Binder mutations against an Activator of Hsp90 ATPase homologue protein

The target is the Activator of Hsp90 ATPase homologue 1/2-like C-terminal domain-containing protein from Pseudomonadota.

Target sequence: MSEKRSAPFVIERTFSAPRALVYAALTEARHLSQWMAPAGMEITQCKVDARVGGTFHYAMKARGFAAAPTMWGKWTFRELEAPRRLVAVVQFSDADGGVTRHPLAPQWPLLTLSTTTLGEAPGGTLMQVEWRALDANAGEQATFDASHAAMTMGWRATMDVLDGYLQQHK

Starting minibinder sequence: RKLTKEEKYKAEAKKSALSNLETYSKKAAEILKKNPGKKKMVDEAKAEFFKIVGKENYLKAASYIRNMLAVLRQ

All structures and binding outcomes here are computed predictions, and none has been checked by experiment.

1. What does Y9S, in the binder's helix 1, do to the starting design? Prediction: Binding is greatly reduced. Y9 lies against target R156, and with serine the binder has no reliable placement. A small hydroxyl side chain probably cannot replace the broad surface that a ring offers to arginine.

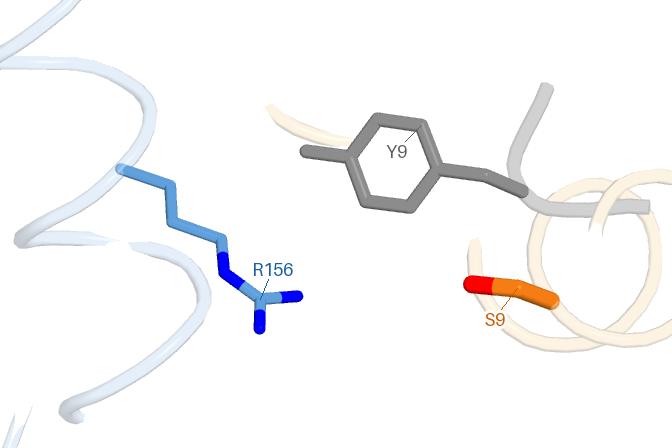
Y9S is shown near target R156, with the old side chain gray, the new one orange and the target blue. The close-ups each come from a single predicted structure, whose polar contacts are dashed; only those that persist from model to model count as bonds in the text.

2. What if the starting design takes R73L in helix 3? Prediction: Binding is improved, making this the best design so far. R73 rests on target L104, whereas leucine only grazes target P103 and L104. Tighter packing does not explain the gain, but removing a charge beside this nonpolar loop may help.

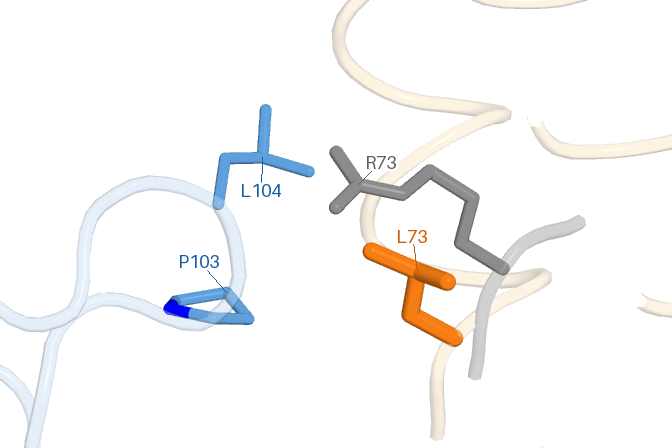
R73L is shown beside target P103 and L104.

3. With L73 carried forward, how does M68K in helix 3 fare? Prediction: Binding is sharply reduced. Binder M68 fits against target G40 and A62, and the lysine variant finds no convincing bound position. The likely cost is putting a charge where a flexible, nonpolar side chain covers small residues.

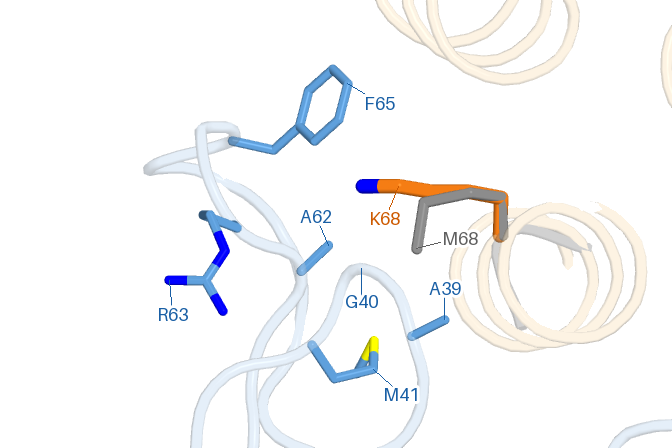
M68K is overlaid on the earlier pose, near target G40, M41, A62 and F65.

4. What happens when helix 3 receives L59R, S63F and R66N? Prediction: Binding is greatly reduced. Originally, L59 meets target M153, R156 and A157, S63 brushes target A39 and A157, and R66 lies on target L104. The variant cannot be placed with confidence. Repulsion from target R156 and crowding by phenylalanine are both plausible, but neither is tested alone.

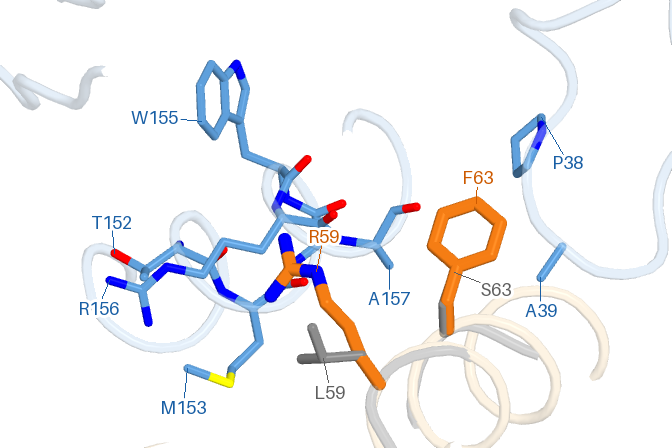
L59R and S63F are overlaid on the earlier pose, near target A39, M153, R156 and A157.

5. How do E12H and A13L in helix 1 combine with V71L in helix 3? Prediction: They leave binding much reduced. E12 and A13 only skim target M153, while V71 nestles against target M41 and A62. No dependable complex emerges after the mutations. Leucine may be too long for the valine's site, though the helix 1 changes could also contribute.

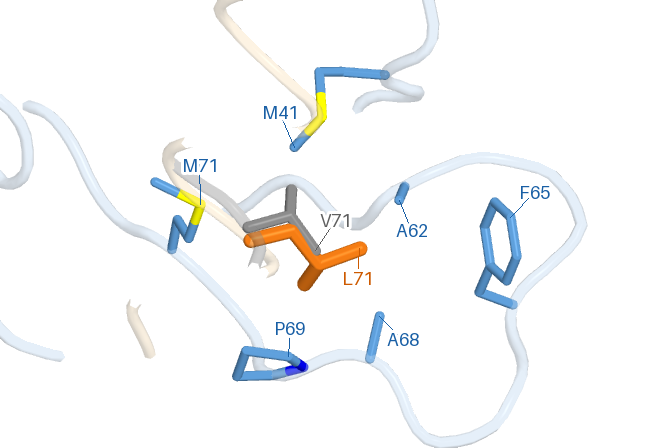
V71L is overlaid on the earlier pose, among target M41, A62, P69 and M71.

6. What follows from M41K in the binder's helix 2, with L59Q and M68H in helix 3? Prediction: Binding is strongly reduced. Binder M41 normally touches target F65, L59 covers the target helix around M153, and M68 meets target G40 and A62. The variant's placement is uncertain, perhaps because all these nonpolar side chains become polar or charged at once.

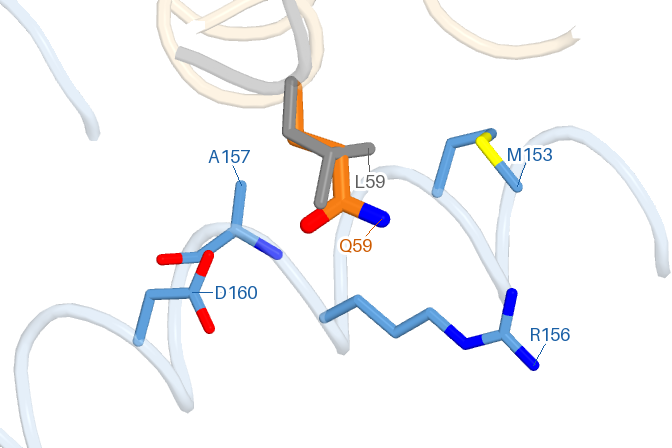
L59Q is overlaid on the earlier pose, near target M153, R156 and A157.

7. What is the effect of A13E in helix 1, with R66H and L69I in helix 3? Prediction: Binding is reduced. Position 13 loses its light touch on target M153, position 66 moves from target L104 to M153, and I69 fails to keep leucine's contact with target L104. Binder Y9 also leaves target R156, and binder A70 leaves target P103 and L104. Thinner coverage of that loop, with little in return, may explain the decline.

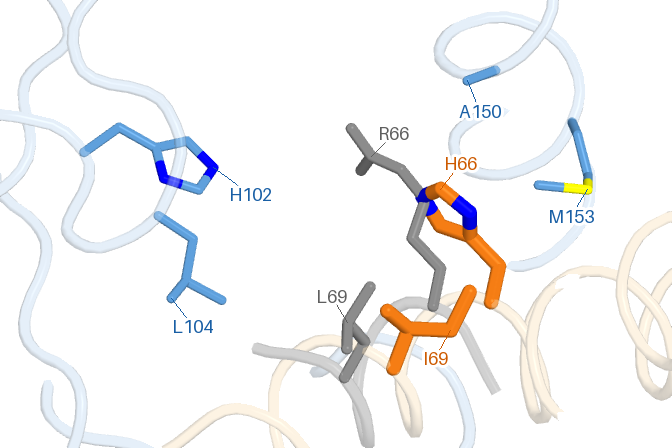
R66H and L69I are shown with target H102, L104, A150 and M153.

8. What comes of A13I and R66Q, with Q74Y at the binder's C-terminus? Prediction: Binding is improved, and all three join L73 in the best design so far. Y74 keeps glutamine's contacts with target P69 and M71 and also reaches P103. I13 has no stable partner, and Q66 trades target L104 for glancing contact with A150 and M153. Binder Y9, L69 and A70 lose their packing on target R156, L104 and P103, respectively. Aromatic rings suit proline and methionine, so Y74 may outweigh these losses, although this step does not isolate it.

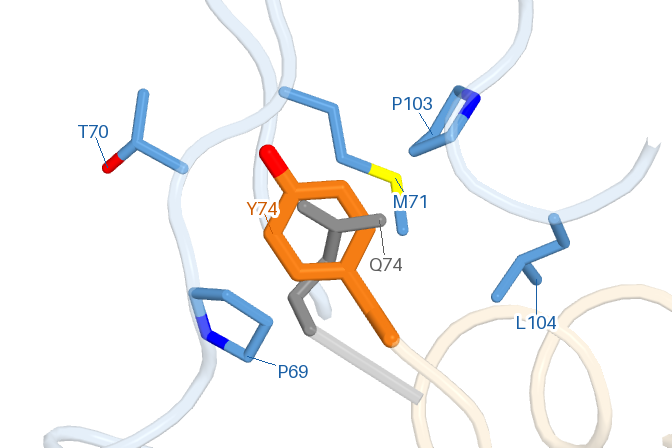
Q74Y is shown with target P69, M71 and P103.

9. What does L59A do on its own? Prediction: Binding is essentially unchanged, and L59 stays. Alanine keeps target M153 but gives up R156 and A157. Meanwhile, binder Y9 regains target R156, and binder I13 and S16 settle on target M153. The smaller side chain may let helix 1 approach and make up the difference.

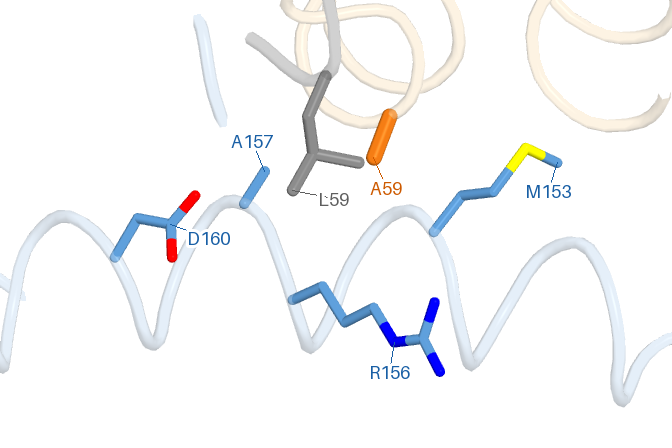
L59A is shown with target M153, R156 and A157.

10. How does the design respond to Y74Q? Prediction: Binding is greatly reduced. Without the ring spanning target P69, M71 and P103, the binder has no well-defined position. Glutamine is tolerated in earlier designs, so the dependence on tyrosine appears to arise once I13 and Q66 are present.

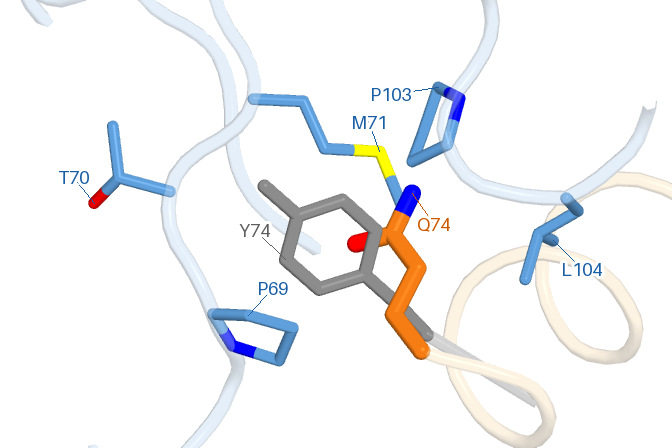
Y74Q is overlaid on the earlier pose, near target P69, M71 and P103.

11. What about A45Y in helix 2, with Y64A and Q66F in helix 3? Prediction: Binding is heavily reduced. Y64 covers target A39 and G40, while A45 sits lightly by target F65, and Q66 by target A150 and M153. The variant yields no trustworthy complex. Alanine probably leaves the small loop residues uncovered, and the added rings might also crowd the interface.

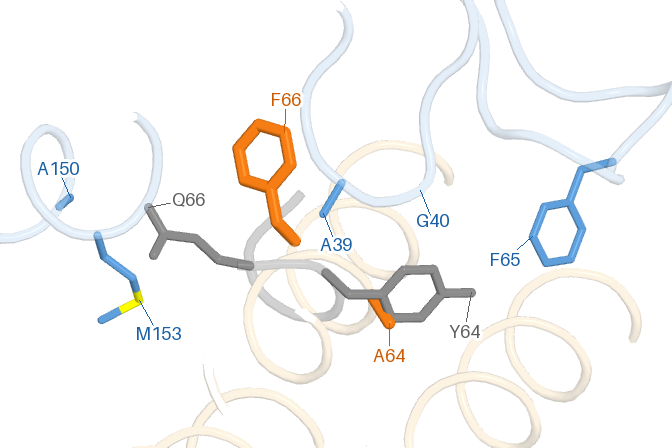
Q66F and Y64A are overlaid on the earlier pose, near target A39, G40, A150 and M153.

12. Where do N57D, S63Y and Y74E lead? Prediction: Binding is much reduced. N57, in a binder loop, has no lasting target contact, S63 lightly meets target A39, M153, G154 and A157, and Y74 lies across target P69, M71 and P103. The new contacts cannot be assigned reliably. Tyrosine may overfill the serine's space, and glutamate seems poorly suited to the nonpolar patch.

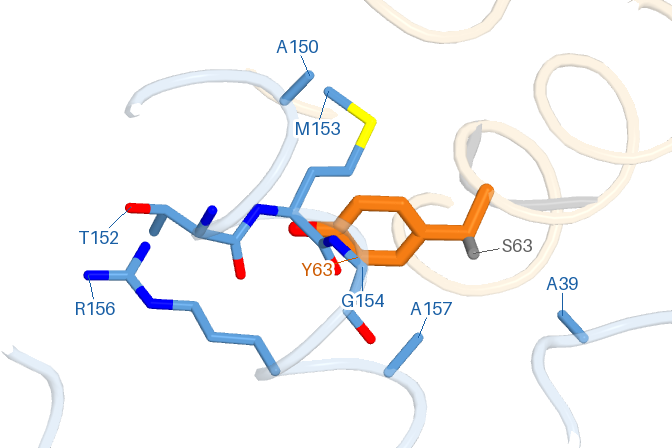
S63Y is overlaid on the earlier pose, near target A39, M153, G154 and A157.

13. What does V71F change? Prediction: Binding is sharply reduced. Phenylalanine retains valine's contacts with target M41 and A62 and adds target K61, A68, P69 and M71. These wider contacts do not explain the loss. One possibility is that the site suits a compact side chain and accepts a ring only with strain.

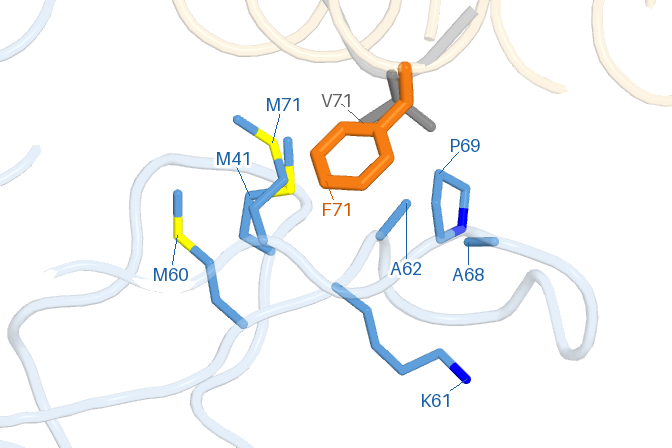
V71F is shown among target M41, K61, A62, A68, P69 and M71.

14. How does the binder fare with A62I, Q66M and Y74I? Prediction: Its binding is greatly reduced. Binder A62, in helix 3, sits against target M153, Q66 grazes the same residue, and Y74 reaches from target P69 to P103. No credible bound arrangement remains. Isoleucine could be too bulky at 62 or lack the necessary flat surface at 74.

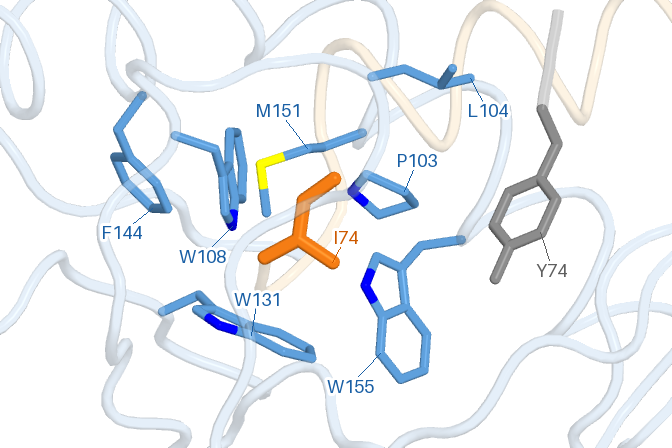
Y74I is overlaid on the earlier pose, with target P103, L104, W108 and M151 among the residues drawn.

15. What results from L59A, S63F and Y74E together? Prediction: Binding is strongly reduced. L59 and S63 face the target helix around M153, and Y74 covers target P69, M71 and P103, but the variant's position is unresolved. Since L59A alone is neutral, suspicion falls on bulk at 63, the exchange of a ring for a charge at 74, or both.

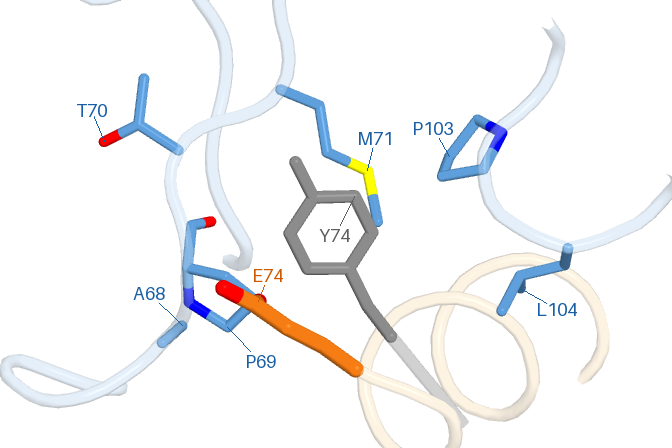
Y74E is overlaid on the earlier pose, near target P69, M71 and P103.

16. What if E44Q in helix 2 accompanies Y64Q and A70E in helix 3? Prediction: Binding is heavily reduced. E44 leans on target F65, Y64 covers target A39 and G40, and A70 just reaches target M71 and L104. The variant does not dock convincingly. Losing the ring or adding a charge beside nonpolar residues could each be responsible.

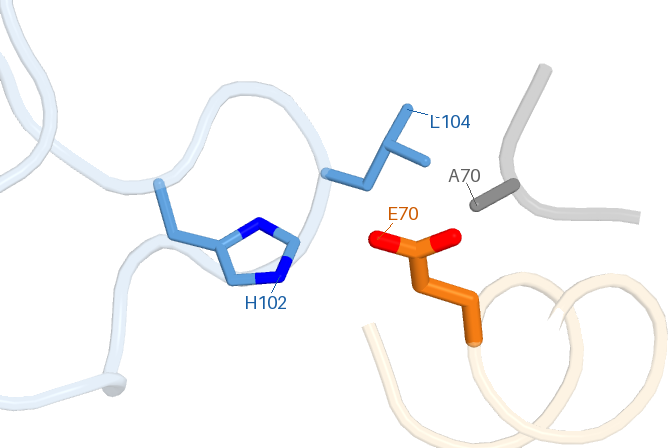
A70E is overlaid on the earlier pose, near target H102 and L104.

17. What happens with S25D in helix 1, plus L59D and Q66M? Prediction: Binding is improved, and all three mutations are kept. D59 gives up target A157 but stays against M153 and R156, forming a salt bridge with the arginine. M66 rests on target L104, replacing glutamine's faint contacts with A150 and M153. Position 25 has no steady target contact before or after. Binder Y9 returns to target R156, and binder I13 and S16 meet target M153. Those helix 1 contacts also appear with the neutral L59A, so the charge pairing and methionine's nonpolar packing are likelier explanations, though neither is isolated.

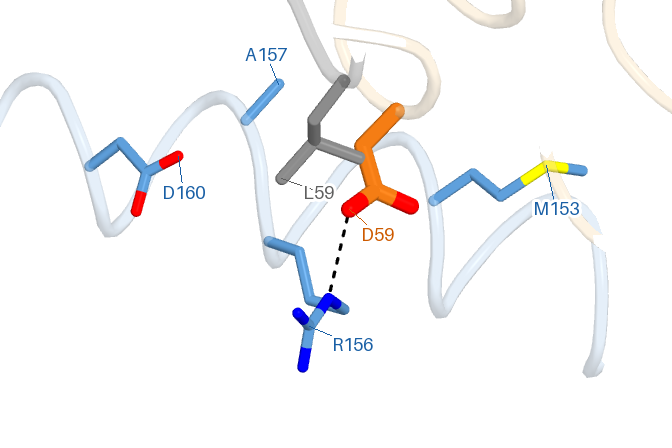
L59D is shown with target M153, R156, A157 and D160.

The best design overall comes from step 17, with predicted binding greatly improved over the start and a confidently modelled interface. It carries A13I, S25D, L59D, R66M, R73L and Q74Y.

Final sequence: RKLTKEEKYKAEIKKSALSNLETYDKKAAEILKKNPGKKKMVDEAKAEFFKIVGKENYDKAASYIMNMLAVLLY

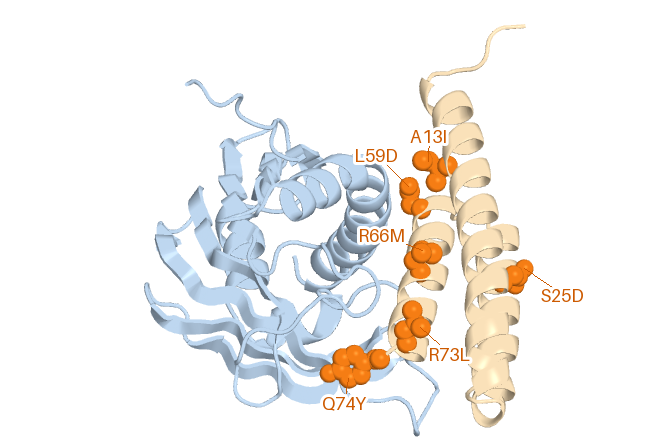
The final complex is shown with the target pale blue, the binder pale orange and the side chains that differ from the start as orange spheres.

What does this target want from a binder? The predictions favor a largely nonpolar face along helix 3. Binder Y64 and M68 cover the target's small A39, G40 and A62, while binder N67 hydrogen-bonds to the backbone of target A39. A compact valine at 71 fits by target M41 and A62, and tyrosine at 74 spans target P69, M71 and P103. Binder M66, L69 and L73 gather around target L104, while binder M41 and E44, from helix 2, rest on target F65.

Around target R156, the favored design supplies acidic partners, E6 and D59, along with Y9 for packing and a hydrogen bond. Binder I13, S16, D59 and A62 share the neighboring target M153.

Single mutations argue against serine at binder position 9, lysine at 68, phenylalanine at 71, arginine at 73 and glutamine at 74. With less certainty, because they appear only in combinations, the predictions also disfavor large rings at 63, loss of the ring at 64, a positive charge at 59 and a negative charge at 70 or 74.